User: The target is the ribonuclease VapC from Actinomycetes: MTAVFIDSTILLHAAGGDHAMRAPSRRWLEAAASGGMALHASVEAGQEFLFHRLRKSTPEQATAQFGLIDGLITWHPFDEEVLRRSVALAATGALGGRDAMHAATALAAGFTEIVSADRDFDKVPGLARRDPGDLPD
The starting binder is a nanobody: QLQLVESGGGLVQAGGSLRLSCTASGSANVMGWFRQGPGKEREFVASIWWGNGKTYYVDSVKGRFTISRDNAKNTLYLQMNSLKSEDTAVYYCAAIGPVNPFEVSHWGKGTRVTVSS

Structure prediction before any mutation:
């Protein structure tokens, strides 16, 4: 079983409206559901997903959508260590905002790769970006 | 293409139990149950990832309903225990989207459950 770290946009595109990245994002989730890989993400990605869906649907619908992805994802915590790593990444100018948190979480969890369409992750030392279009098949 | 056939609905007394079945003619990544009560909108009840068996339930049925699958028979089940009058509805089997249970690709015809006081 292959362990893969994803950023929040995989979840957002999979659940969202028509977008070029929706189908690739859904294929990553389908691969995890078939047992070929284990998806890993930050708890911040989970919160981003829930917040986004609460704006687009009823609380009942949003929590059901979260329930589906929760069954596929191993969540990684946000703690003081992750926070300090995020600050260090931001200080270099490599990443800002929530992207720094996703990268810091991935690195703290021992991942060397993140699946994301955001090329800003290419700037992060020790972390390689995998394009979502490079499907797990 | 994919056909979903429900069975097991009926009349049951409050506090009782009923097991719904749904036989699928093919495969789907996520299967689930919806229900529509009198004068209400269709609502999501429970889902299961076919591959890994992970489940999700709405709070109103949690602890009372159990969704399960039999991979060999390609059959989805909903075991409904401690039934309440508010569980009265037509129950629909569905093949649903991997991250959005309200994006349904195929519906069953439904099976009626009536819970009497």
């Amino acid at each position: 079983m292959t362990a893969v770290f994803i950023d929040s946009t995989i979840l957002l595109h999979a659940a969202g409206g028509d977008h070029a990245m929706r189908a690739p994002s859904r294929r990553w989730l389908e691969a995890a559901a078939s047992g070929g890989m284990a998806l890993h993400a930050s708890v911040e990605a989970g919160q981003e997903f829930l917040f986004h869906r609460l704006r687009k649907s009823t609380p009942e619908q949003a929590t059901a959508q979260f329930g589906l992805i929760d069954g596929l994802i191993t969540w990684h915590p946000f703690d003081e260590e992750v926070l300090r790593r995020s600050v260090a990444l931001a200080a270099t100018g490599a990443l800002g905002g929530r992207d720094a948190m996703h990268a810091a979480t991935a690195l703290a969890a021992g991942f060397t790769e993140i699946v994301s369409a955001d090329r800003d992750f290419d700037k992060v030392p020790g972390l390689a970006r995998r394009d979502p279009g490079d499907l797990p098949d | 293409q994919l056909q979903l056939v429900e069975s097991g609905g009926g009349l049951v007394q409050a506090g009782g139990s009923l097991r719904l079945s749904c036989t699928a003619s093919g495969s789907a990544n996520v299967m689930g149950w919806f229900r529509q009560g009198p004068g209400k909108e269709r609502e999501f009840v429970a889902s299961i990832w076919w591959g890994n068996g992970k489940t999700y339930y709405v709070d109103s049925v949690k602890g009372r309903f159990t969704i399960s699958r039999d991979n060999a028979k390609n059959t989805l089940y909903l075991q409904m225990n401690s039934l309440k009058s508010e569980d009265t509805a037509v129950y629909y089997c569905a093949a649903i989207g991997p991250v959005n249970p309200f994006e349904v690709s195929h519906w069953g015809k439904g099976t009626r459950v009536t819970v009497s006081s």
Where does it sit?

Reply: On a mostly helical surface, around target residues A14, A15, R26 to A33 and E60 to L72. The binder's loop from P98 to E103 supplies many of the contacts, alongside its F44, W49, N52, K54 and Y56. Numbering is sequential along each chain, not by an antibody scheme. Every structure and effect on binding here is computed, not measured.

User: Binder F102 rests against target Q61. Does F102Y improve predicted affinity?

Reply: Yes, predicted affinity improves, and the edit is kept. Y102 still meets target Q61, where a hydroxyl may suit the polar amide. Elsewhere, binder E103 gains a salt bridge to target R22, and binder V99 leaves target L29.

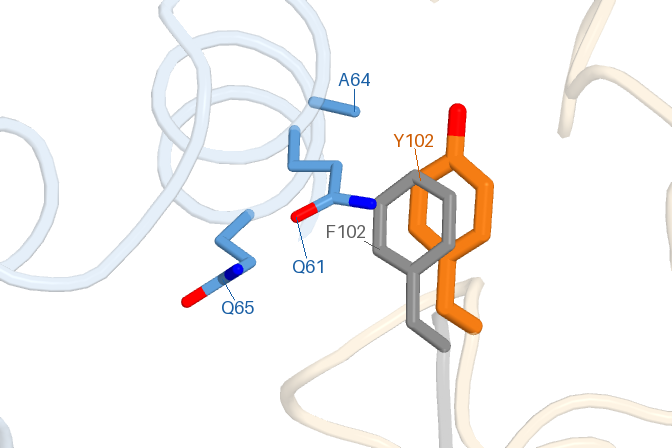
F102Y, with the old side chain gray, the new one orange, and target Q61, A64 and Q65 blue. Here and below, any dashes link polar atoms that lie close in one sampled model; only those that persist from model to model count as bonds in the text.

User: Binder N100 lies against target Q65. Would an N100H variant lose grip?

Reply: Yes, its predicted grip loosens, so N100 stays. Histidine adds a hydrogen bond to target Q65, but the bridge to target R22 goes. The ring may be too bulky here.

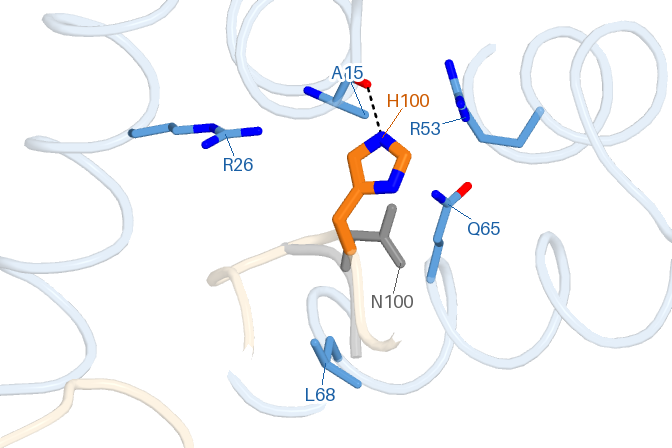
N100H among target A15, R26, R53, Q65 and L68.

User: Binder Y102 contacts target Q61. Tell me what Y102L does to affinity.

Reply: It lowers predicted affinity sharply, and Y102 stays. The binder cannot be placed reliably, so there are no contacts to interpret. Possibly a branched side chain cannot stand in for a flat ring.

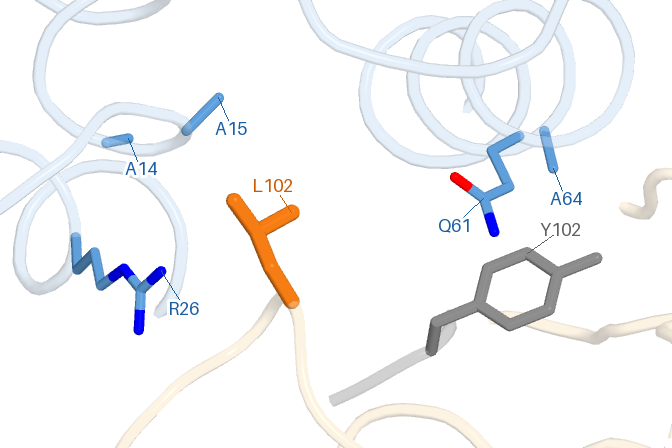
Y102L laid onto the earlier design's pose, near target Q61 and A64.

User: Binder P98 now only grazes target E30 and L68. Does P98G tighten or loosen the modelled complex?

Reply: It loosens the modelled complex and is dropped. Glycine just brushes target R26, and the bridge to target R22 is lost. Glycine probably makes the loop floppier while offering no side chain to bury.

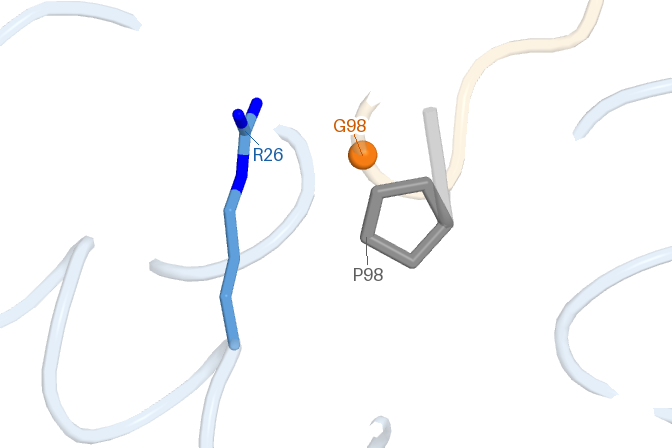
P98G beside target R26, with the old binder laid onto the new pose.

User: Binder P101 nestles against target A64, Q65 and L68. Does P101L show enhanced affinity over the best design so far?

Reply: No, predicted affinity is diminished, so P101 stays. Leucine keeps target A64 and Q65 but loses L68, and binder N100 comes off target Q65. Proline's rigid ring may hold this turn in shape.

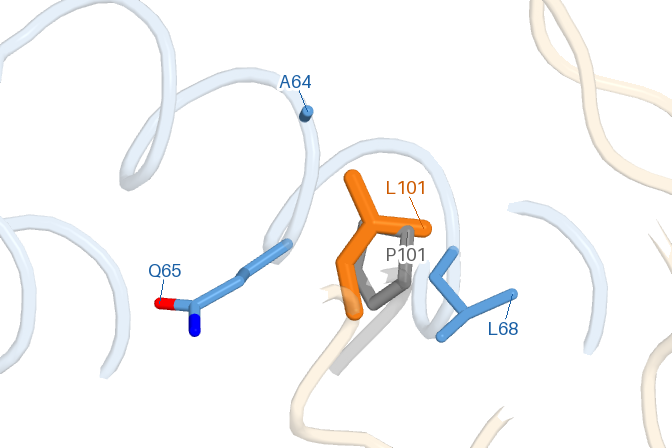
P101L against target A64, Q65 and L68.

User: Back to binder P98, with its faint contact to target E30 and L68. Does P98V improve affinity?

Reply: Yes, computed affinity improves, and P98V joins F102Y. Valine settles against target R26 and E30, although the bridge to target R22 disappears. Its branched carbons probably cover the nonpolar stems of R26 and E30 better than proline or glycine can.

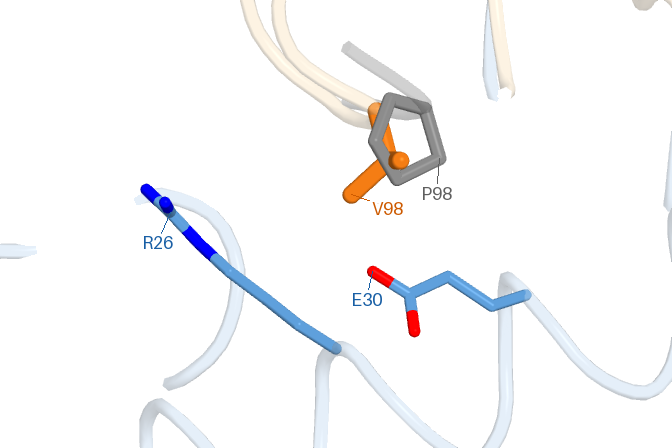
P98V beside target R26 and E30.

User: Binder Y56 lies across target A64 and G67. Would Y56K cost the binder grip?

Reply: Yes, its predicted grip loosens greatly, and the edit is discarded. No trustworthy pose emerges. A long, charged side chain may be ill suited to these small, uncharged helix residues.

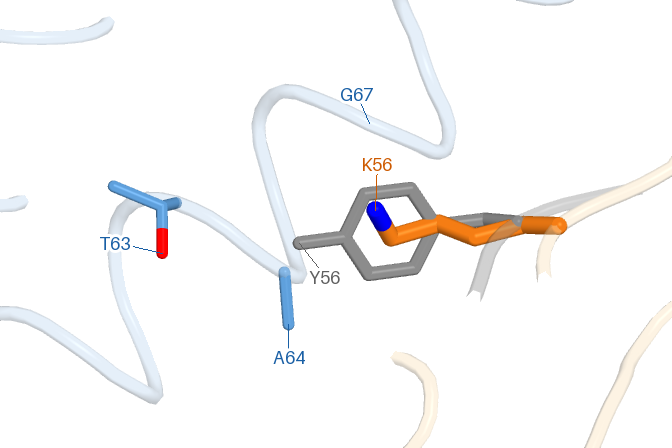
Y56K near target T63, A64 and G67.

User: Tell me what Y56T does at that same contact with target A64 and G67.

Reply: It lowers predicted affinity, so Y56 stays. Threonine touches target G67 and hydrogen bonds to its backbone, but loses A64. A new hydrogen bond from binder N100 to target Q65 and the restored bridge to target R22 do not rescue it, so extra polar contacts are no guarantee.

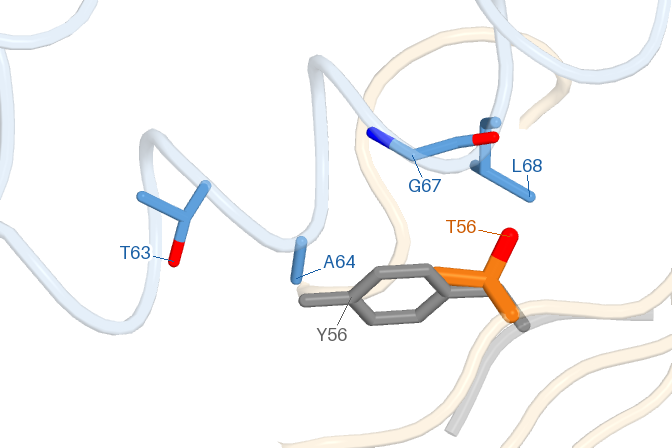
Y56T near target T63, A64, G67 and L68.

User: Y56S also removes the ring from target A64 and G67. Is affinity enhanced over the best design so far?

Reply: No, predicted affinity is comparable, and Y56 is retained. Serine keeps contact with target G67, and binder N100 again hydrogen bonds to target Q65. The ring therefore seems dispensable. Threonine's branching may be its drawback, but the contacts don't explain the difference.

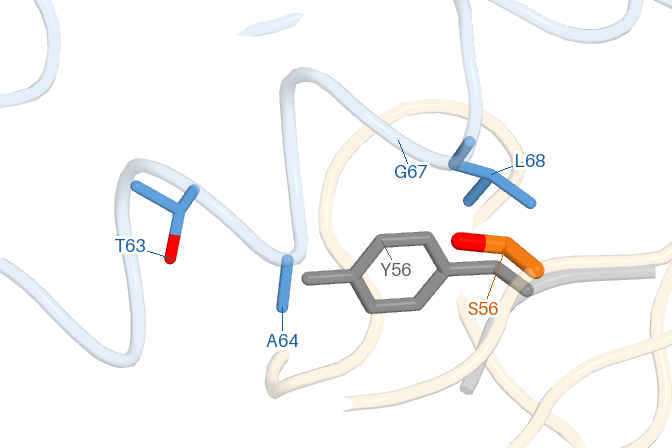
Y56S near target T63, A64, G67 and L68.

User: Binder W49 presses on target A33, L68 and L72 and hydrogen bonds to the L68 backbone. Does W49Y improve affinity?

Reply: Yes, predicted affinity improves, and W49Y is carried forward. Tyrosine preserves all those interactions, while binder V98 and V99 both reach target L29. The smaller ring may let the nearby loop seat closer.

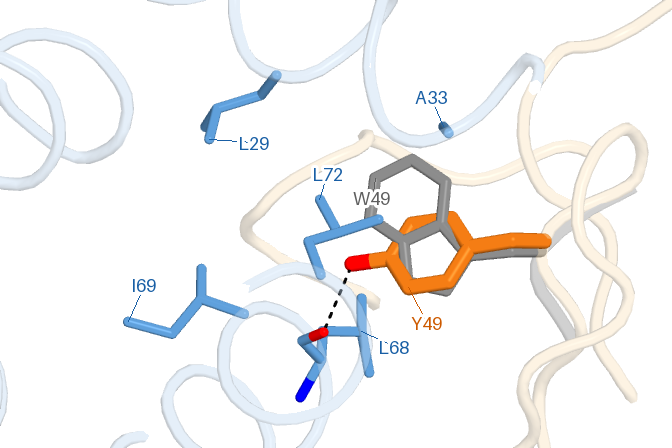
W49Y among target L29, A33, L68, I69 and L72.

User: Binder N100 still sits against target Q65. Would an N100L variant lose grip?

Reply: Yes, its modelled grip is far looser, so N100 stays. Leucine contacts target A15 and Q65, but binder V99 loses target L29 and binder P101 loses target A64. Together with the histidine round, this suggests that a compact polar residue fits best.

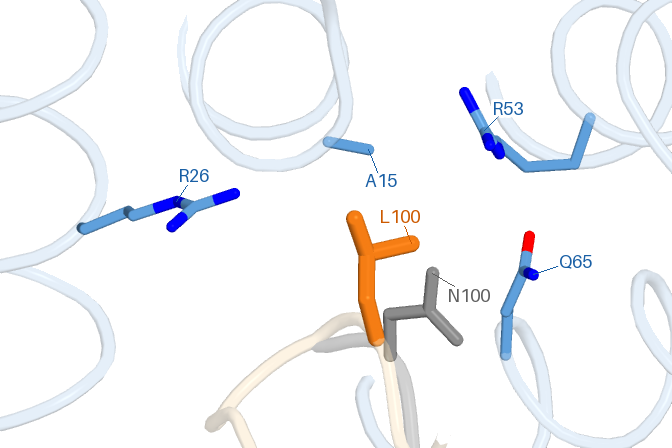
N100L among target A15, R26, R53 and Q65.

User: Binder P101 still meets target A64, Q65 and L68. Tell me what P101L does now that the binder carries V98 and Y49.

Reply: It lowers predicted affinity steeply and is again dropped. Leucine keeps those contacts, and the backbone of binder V99 gains a hydrogen bond to target Q65. The contacts don't account for the loss, which may again reflect proline's hold on loop shape.

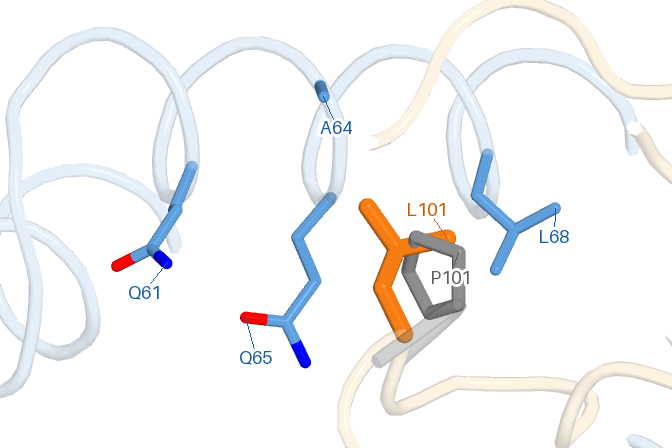
P101L against target Q61, A64, Q65 and L68.

User: Binder G97 only skims target L68. Does G97Y tighten or loosen the modelled complex?

Reply: The modelled complex loosens, so G97 stays. Tyrosine hardly reaches target R26 and L68, while binder V99 loses target L29, F49 and I69. The added bulk probably levers V99 away from its hydrophobic patch.

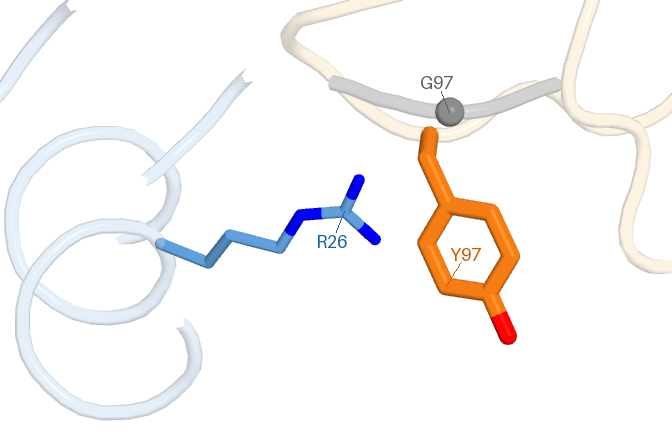
G97Y beside target R26.

User: Binder Y102 leans on target Q61. Does Y102G show enhanced affinity over the best design so far?

Reply: No, predicted affinity is greatly diminished, and Y102 stays. Glycine makes no lasting target contact. Since leucine also fares badly, an aromatic ring seems important here.

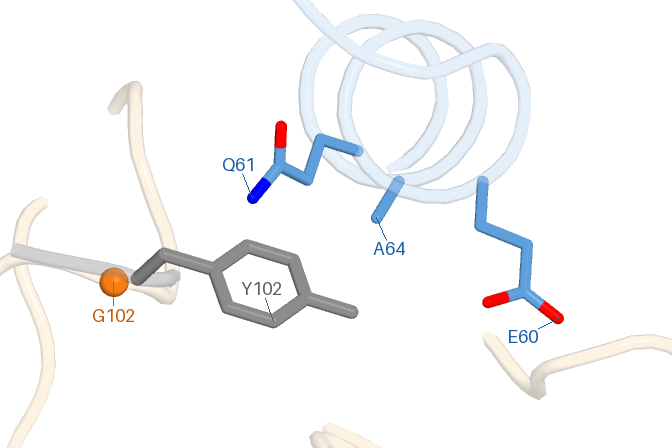
Y102G near target E60, Q61 and A64.

User: Binder N29 is just within reach of target E30. Does N29K improve affinity?

Reply: Yes, predicted affinity improves, and the edit is kept. Lysine lies against target E30 and forms a salt bridge with it. Its length and opposite charge probably outweigh binder V99 slipping off target L29.

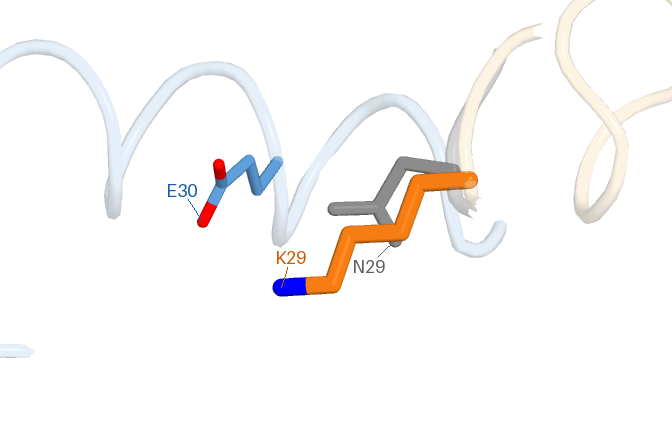
N29K beside target E30.

User: Binder E103 forms a salt bridge with target R26. Does E103K tighten or loosen the modelled complex?

Reply: It greatly loosens the modelled complex, so E103 stays. Lysine finds no stable target contact. The reversal removes the bridge and probably replaces attraction to target R26 with repulsion.

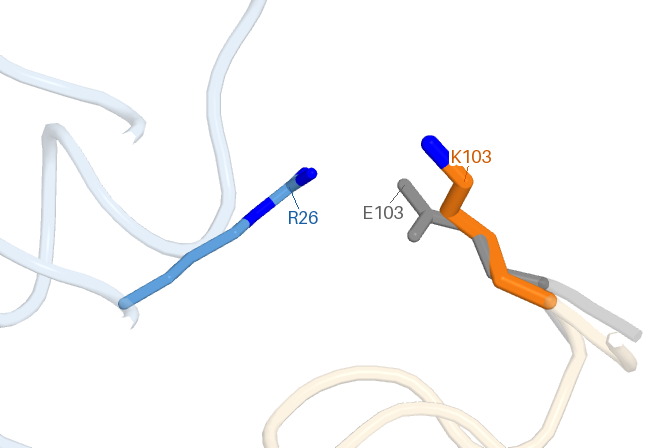
E103K beside target R26.

User: Which design is best overall?

Reply: The one carrying N29K, W49Y, P98V and F102Y: QLQLVESGGGLVQAGGSLRLSCTASGSAKVMGWFRQGPGKEREFVASIYWGNGKTYYVDSVKGRFTISRDNAKNTLYLQMNSLKSEDTAVYYCAAIGVVNPYEVSHWGKGTRVTVSS
It is predicted to bind far better than the start, with a confidently modelled interface.

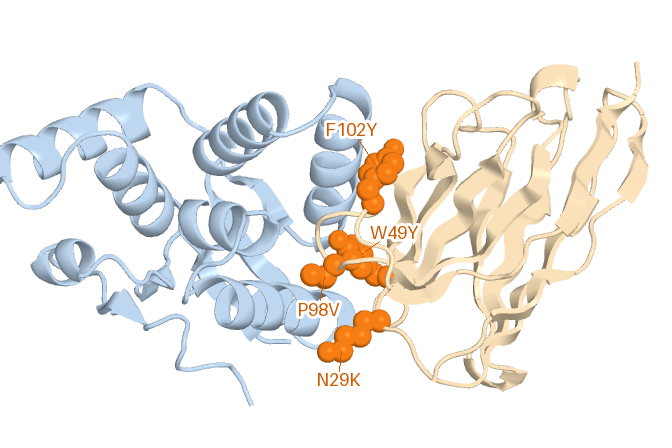
The whole final complex, target pale blue and binder pale orange, with the changed side chains as orange spheres.

User: What does this target want from a binder?

Reply: The predictions favor a closely fitted hydrophobic center. Binder Y49 covers target A33, L68 and L72 while hydrogen bonding to the L68 backbone. Binder V98 meets target L29 and E30, and binder V99, never edited, sits among target A14, A15, F49 and I69.

Around those valines, they favor glycine at binder 97, compact polar asparagine at 100, proline at 101 and an aromatic ring, preferably tyrosine, at 102 against target Q61. They also favor complementary charges, with binder K29 facing target E30 and binder E103 facing target R26. Binder position 56 accepts tyrosine or serine.

On the binder, they argue against lysine or threonine at 56, bulk at 97 or 100, glycine at 98, leucine at 101, losing the ring at 102 and positive charge at 103.